Mutating a minibinder against a nucleotidyltransferase family protein

The target is a nucleotidyltransferase family protein from Pseudomonadota.

Target sequence: MVGSSDQLMAALRAVRSLGLSSWCIGAGVIRSLVWDSLHGFQEPSPVADIDVAYFDAGASLELDARLGNQLSSLLGGLDWEVTNQARVHEWLVNASGQAFPPLISLEDGLATWPEFATCVGVYLDAYDSLKVIAPYGLDDLFELRIRHNPRRVSVATFMDRVRSKRFDKRWPGVTICSP

Starting minibinder: MSRRERRREIRSGIDEARAALDNGVLSSERIMVRLLELFLAYPADGDDDDDDVREFRELYRRARAQR

Folding the sequences together gives this model.
């Protein structure tokens, strides 16, 4: 627990040092930290990836990988996943092979994530104050609900995620809501 | 930080958030963000934290109902 909080702060400081103007750490790591704590788990659930989202329409597509490498050098032992939300439409397609419209902000990017409880990000301002981005609020996160966000992810993909992530097995208090 | 110190920080943070909600000092949205910040800084780590977690969730639900 204390190590997990200290680790999150170290990760946030590492990302802040990159000088990005609009960024957050989000999704699975935030959800896991909250749900471990709500369940009273003393050992942190394994977190495979640290998801870093940023928004910079002027950045090259190659910047994501360079930032991931830079973060690995700054703070090793973590699998950094860095994604420029401003450019996901250039490579992401729906099930029919059609491109999605461009996102308009970092918050807009979080609003497309697969479950409403997952649509949460945190960043650190210049004063070490933790800030939250939550386009749909925090209700599903604190009420332990996995509920499909249909904005970008199909029902089929959502159900595959439920099967593979095993939310309600890992966190027994979690309810899987029908799509 | 010791378990006792952590519980004191959690309790103090919950009490401050409750007072801010009661007195209208912060909007209910700001209270909910403050509670997440508190929870991420001082997460529960055992069974003897169950009362704190329950009070946290009750305060969160109250703040939500007022938005």
């Amino acid at each position: 627990m204390v190590g997990s909080s200290d680790q999150l702060m170290a990760a946030l400081r590492a990302v802040r040092s990159l000088g990005l103007s609009s960024w957050c750490i989000g999704a699975g790591v935030i959800r896991s930290l909250v749900w471990d704590s709500l369940h009273g788990f003393q050992e942190p659930s394994p977190v495979a990836d640290i998801d870093v989202a940023y928004f910079d329409a002027g950045a090259s597509l190659e910047l994501d990988a360079r930032l991931g490498n830079q973060l690995s050098s700054l703070l090793g032992g973590l699998d950094w996943e860095v994604t420029n939300q401003a450019r996901v439409h250039e490579w992401l397609v729906n099930a029919s092979g059609q491109a999605f419209p461009p996102l308009i902000s970092l918050e807009d990017g979080l609003a497309t994530w697969p479950e409403f409880a997952t649509c949460v990000g945190v960043y650190l301002d210049a004063y070490d104050s933790l800030k939250v981005i939550a386009p749909y609020g925090l209700d599903d996160l604190f009420e332990l609900r996995i509920r499909h966000n249909p904005r970008r992810v199909s029902v089929a993909t959502f159900m595959d995620r439920v099967r593979s992530k095993r939310f309600d097995k890992r966190w027994p208090g979690v309810t899987i809501c029908s799509p | 930080m010791s378990r006792r110190e952590r519980r004191r920080e959690i309790r103090s943070g919950i009490d401050e958030a409750r007072a801010a909600l009661d007195n209208g000092v912060l909007s209910s949205e700001r209270i909910m963000v403050r509670l997440l910040e508190l929870f991420l800084a001082y997460p529960a780590d055992g069974d003897d934290d169950d009362d704190d977690v329950r009070e946290f969730r009750e305060l969160y639900r109250r703040a939500r109902a007022q938005r």

Every structure and effect on binding described here is computed rather than measured.

1. What does P43H/F56E do to the starting design, our first reference? Binder Pro43 grazes target Ser37, and binder Phe56 rests against target Phe142. Predicted binding is weaker, and both mutations are dropped. The variant has no reliable pose. A charge beside an aromatic ring may be costly, but the two effects cannot be separated.

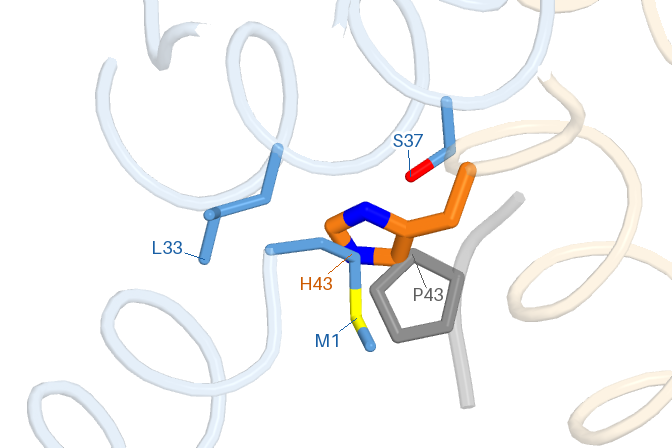
P43H overlaid on the reference pose, with the old side chain in gray, the new in orange, and target Met1, Leu33 and Ser37 in blue. Only one of the repeated predictions is pictured each time, with dashes for its possible hydrogen bonds; the text goes by what most predictions agree on, which may be fewer bonds.

2. How does M32K/F39N fare? In the binder's second helix, Met32 brushes target Leu138, while Phe39 covers target Val34, Ser37 and Leu38. Predicted binding is essentially unchanged, so the reference stays. Lys32 forms a salt bridge with target Asp139 and Asn39 hydrogen-bonds to Ser37, perhaps offsetting the lost aromatic packing.

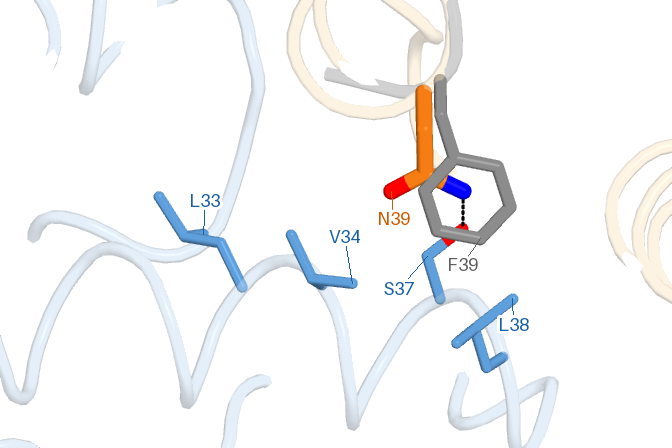
F39N beside target Leu33, Val34, Ser37 and Leu38.

3. What happens with E37Y/R64H? Binder Glu37 lies against target Leu130, and binder Arg64 pairs with target Asp139, near target Arg145. This step reduces predicted binding and is discarded. No dependable pose emerges, though a shorter, mostly neutral histidine would probably give up the salt bridge.

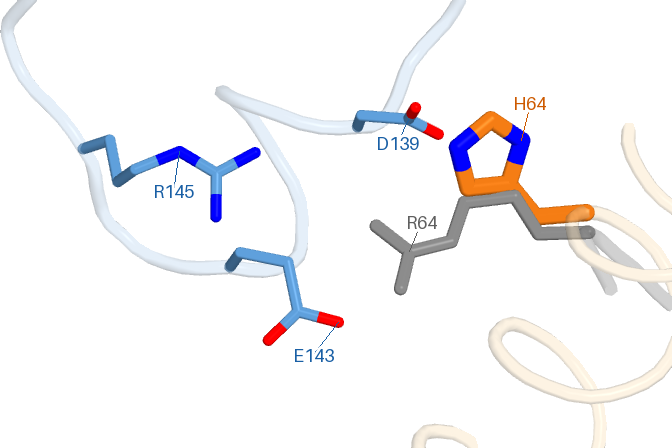
R64H overlaid on the reference pose, with target Asp139, Glu143 and Arg145.

4. What about R3K/L40W? Binder Arg3 has no steady contact, whereas binder Leu40 nestles against target Leu33 and Leu130 and hydrogen-bonds through its backbone to target Ser5. Predicted binding is weaker, and the reference stands. The variant cannot be placed with confidence; tryptophan may be too bulky for the space leucine fills.

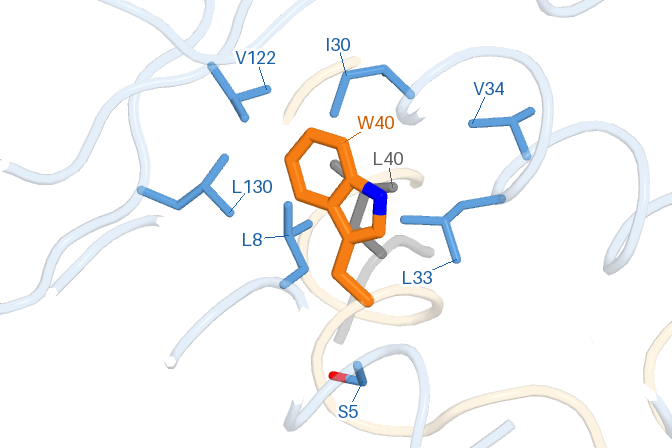
L40W overlaid on the reference pose, among target Ser5, Leu8, Ile30, Leu33, Val34, Val122 and Leu130.

5. Does D45G/R64K make a difference? Asp45, in a binder loop, skims target Phe41 and Gln42, and binder Arg64 bridges to target Asp139. With predicted binding about the same, neither mutation is adopted. Gly45 has no lasting contact, and Lys64 pairs with target Glu143, so one salt bridge seems to stand in for another.

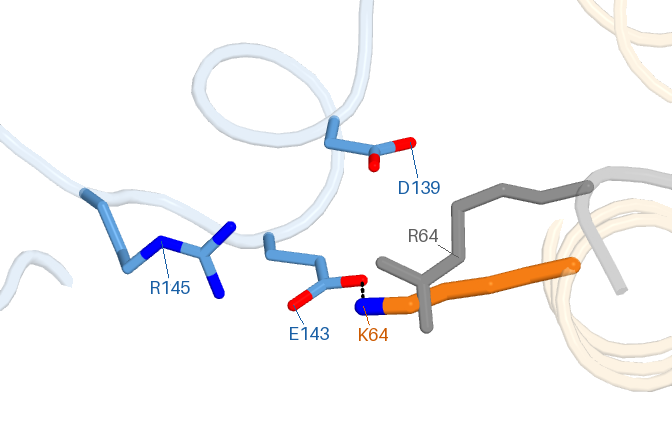
R64K near target Asp139, Glu143 and Arg145.

6. What comes of swapping aromatics with F56Y/Y60F? Both residues sit in the binder's third helix against target Phe142, and Tyr60 also hydrogen-bonds to target Asp139. Predicted binding is roughly unchanged, and the reference is retained. Tyr56 loses steady contact, while Phe60 still meets Phe142, suggesting that the ring at position 60 matters more than its hydroxyl.

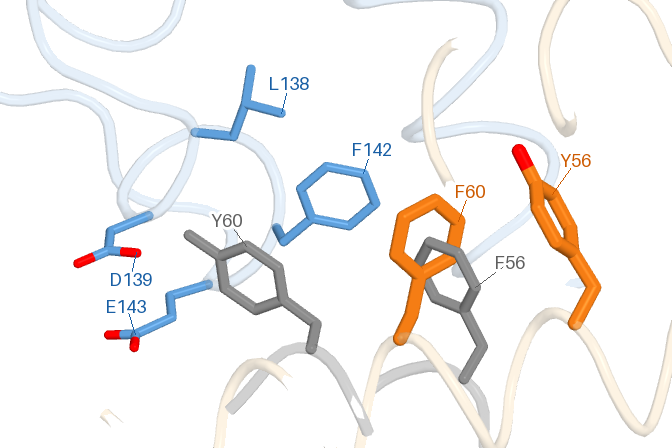
F56Y/Y60F with target Leu138, Asp139, Phe142 and Glu143.

7. How does M32K/D48A compare? Binder Met32 only brushes target Leu138, and loop residue Asp48 has no steady partner. Predicted binding is stronger, making this the new reference. Lys32 again pairs with target Asp139, Ala48 stays free, and binder Arg6 gains a salt bridge to target Asp6. Less negative charge may suit these acidic neighbors, but M32K brought no net gain in step 2, so it cannot take sole credit.

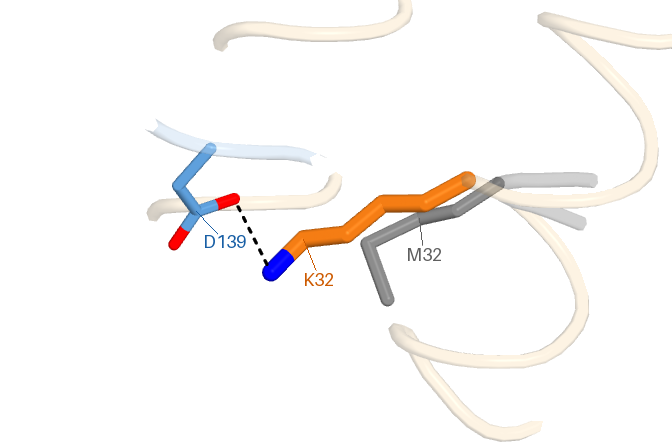
M32K beside target Asp139.

8. What is the effect of V33I/Y60E? Binder Val33 lightly touches target Val132 and Leu138, while binder Tyr60 lies against target Leu138, Asp139 and Phe142, hydrogen-bonding to the first two. Predicted binding is reduced, and the pair is set aside. Ile33 presses on Val132, and Glu60 still reaches Phe142 but sits near target Glu143. Losing the ring and adding repulsion probably outweigh any extra packing.

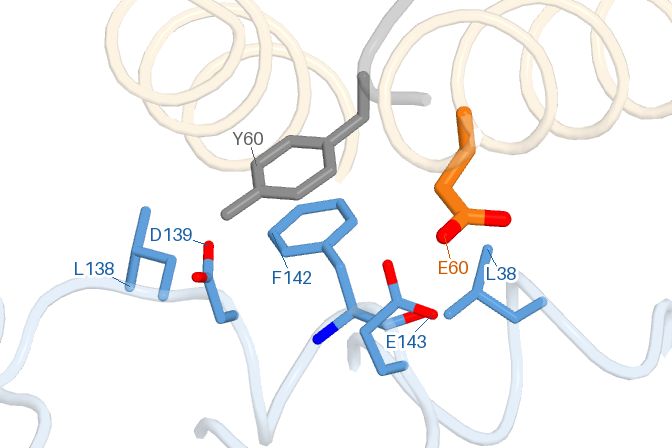
Y60E among target Leu38, Leu138, Asp139, Phe142 and Glu143.

9. Where does R57Y/R67D lead? Binder Arg57 leans on target Leu38 and hydrogen-bonds to its backbone; the binder's terminal Arg67 has no stable contact. Predicted binding improves, and both mutations join the reference. Tyr57 only grazes target Leu38 and Phe142, and Asp67 lies near the like-charged target Asp139, so their own contacts do not explain the gain. A new hydrogen bond from binder Tyr60 to target Glu143 may contribute.

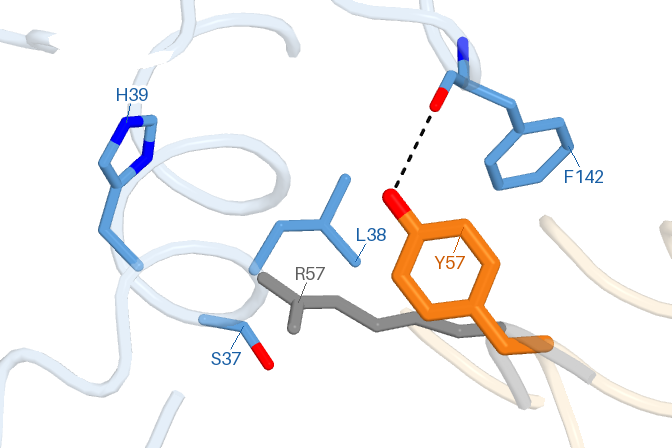
R57Y near target Ser37, Leu38, His39 and Phe142.

10. What does E29M/L36Q bring? Binder Glu29 has no regular partner, while binder Leu36 sits among target Val132, Leu138, Leu141 and Phe142. Predicted binding is far weaker, so the reference is kept. There is no trustworthy pose to inspect, but a polar amide in this hydrophobic patch is the likelier cause.

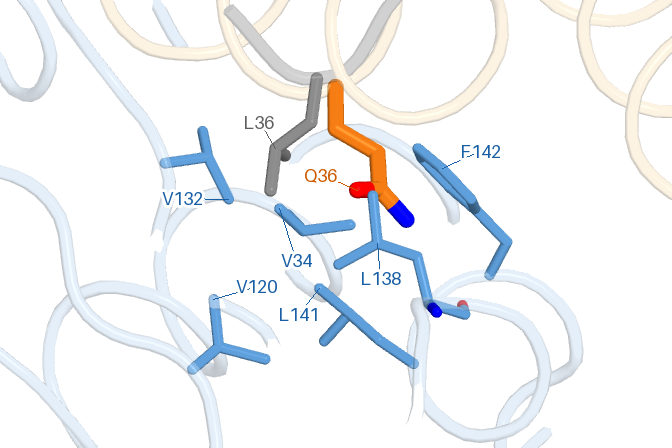
L36Q overlaid on the reference pose, with target Val34, Val120, Val132, Leu138, Leu141 and Phe142.

11. How does the charge-preserving K32R/D45E turn out? Binder Lys32 pairs with target Asp139, and binder Asp45 just reaches target Val2. Predicted binding is sharply reduced, and neither mutation is kept. Arg32 retains the salt bridge, but Glu45 approaches the acidic target Asp6. The binder's Leu36 also loses target Leu141, and its Tyr60 loses target Glu143. Repulsion and a shifted fit may share the blame.

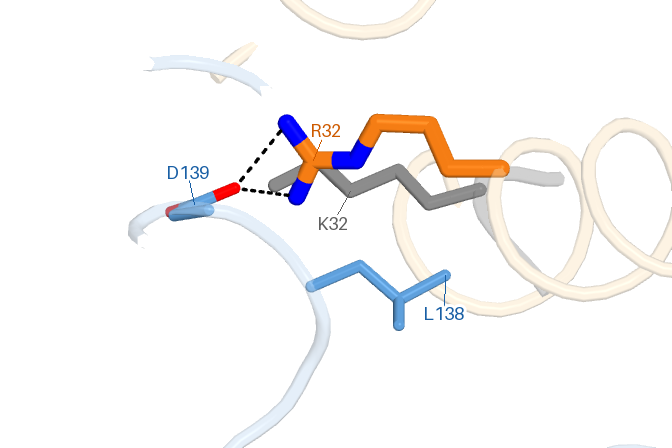
K32R beside target Leu138 and Asp139.

12. What follows from R6K/Q66M? Neither Arg6, in the binder's first helix, nor Gln66, in its third, steadily touches the target in the current reference. Predicted binding is stronger, and both mutations carry forward. The new side chains make no steady contacts either, so any explanation is indirect. Elsewhere, binder Arg3 pairs with target Asp6, binder Glu37 hydrogen-bonds to the backbone of target Val132, and binder Phe39 reaches target Leu33.

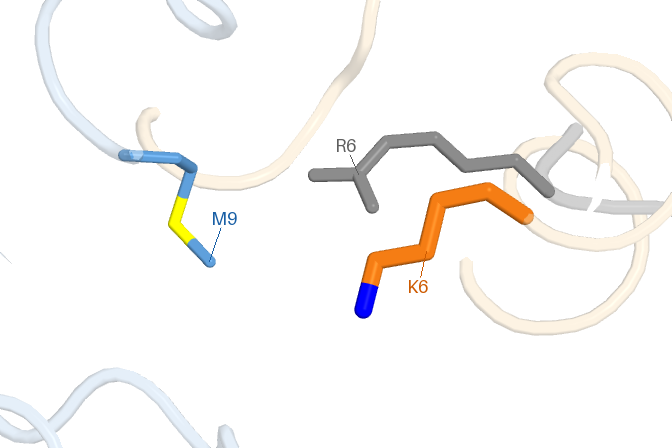
R6K shown with target Met9.

13. What does F39N/P43M do here? Binder Phe39 covers target Leu33, Val34 and Ser37, and binder Pro43 skims target Ser5 and Asp6. Predicted binding is improved, and the variant becomes the reference. Asn39 hydrogen-bonds to Ser37, and Met43 brushes Ser5 and Ser37. Binder Lys6 pairs with Asp6, and binder Leu40 gains target Val34, as in step 2. The smaller asparagine may let Leu40 settle in, although that earlier tie suggests the benefit depends on the accompanying mutations.

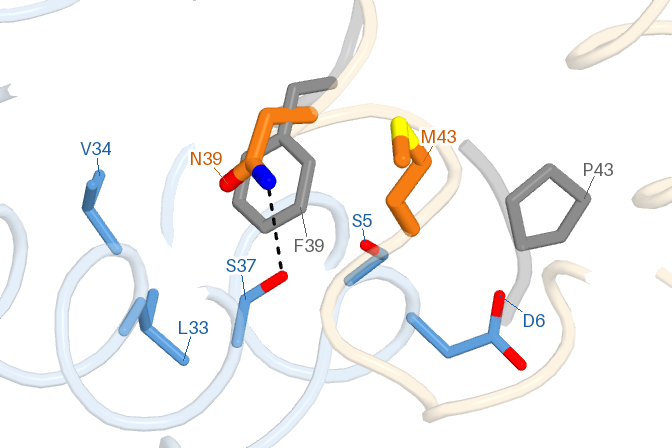
F39N/P43M with target Ser5, Asp6, Leu33, Val34 and Ser37.

14. How does the design respond to E37Q/V53I? Binder Glu37 rests on target Leu130, and binder Val53 now lacks a steady contact. The step strengthens predicted binding and is adopted. Gln37 hydrogen-bonds to the Leu130 backbone, and Ile53 reaches target Leu38. Either could help, since an amide can donate a hydrogen bond and isoleucine offers an extra carbon for packing.

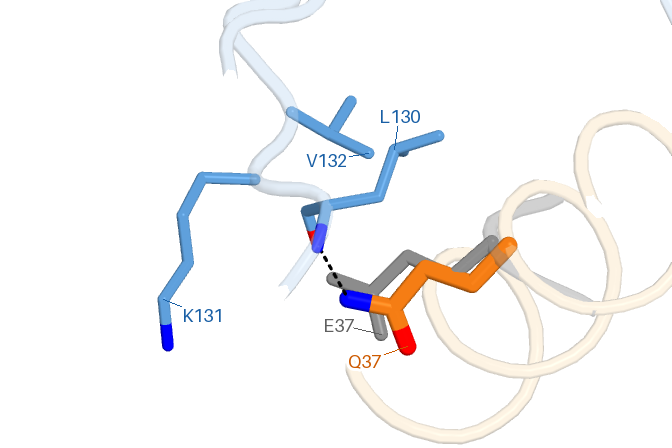
E37Q alongside target Leu130, Lys131 and Val132.

15. What does D45G/D47N change in the binder's loop? Asp45 now lies against target Ser4 and Ser5, close to target Asp6, while Asp47 has no persistent contact. Predicted binding is stronger, and both mutations are kept. Gly45 grazes target Gly3 and Ser4, Asn47 remains free, and the backbone of binder Ala41 regains a hydrogen bond to Ser5. Relief of repulsion is plausible, and would fit the tie in step 5, when Asp45 had different neighbors.

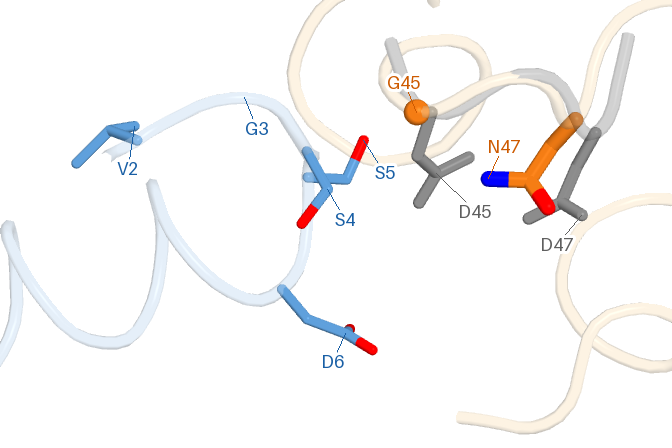
D45G/D47N near target Val2, Gly3, Ser4, Ser5 and Asp6.

The best design is the one from step 15, with a confidently modelled interface and far stronger predicted binding than the start. It carries R6K/M32K/E37Q/F39N/P43M/D45G/D47N/D48A/V53I/R57Y/Q66M/R67D.

Final sequence: MSRREKRREIRSGIDEARAALDNGVLSSERIKVRLLQLNLAYMAGGNADDDDIREFYELYRRARAMD

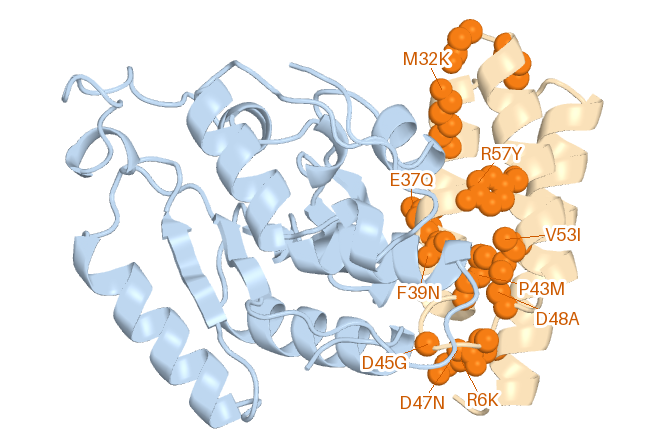
The final complex, with the target in pale blue, the binder in pale orange, and side chains that differ from the start as orange spheres.

Because the mutations come in pairs, the preferences of single positions are inferences. The predictions favor a hydrophobic center on the binder's second helix: Leu36 against target Val132, Leu138 and Phe142, and Leu40 among target Leu8, Ile30, Leu33, Val34 and Leu130. The third helix extends this surface, with aromatic rings at 56 and 60 on target Phe142, and Ile53 and Tyr57 on target Leu38.

Around that center, they favor positive side chains facing the target's acids: Lys6 at Asp6, Lys32 at Asp139, and arginine or lysine at 64 near Asp139 and Glu143. Neutral amides at binder positions 37 and 39 suit the target's Leu130 backbone and Ser37, and a less acidic loop fits where the binder's backbone holds target Ser5. The predictions argue against a polar residue at 36, bulky rings at 37 or 40, acids at 56 or 60, histidine at 64, and arginine at 32 combined with glutamate at 45.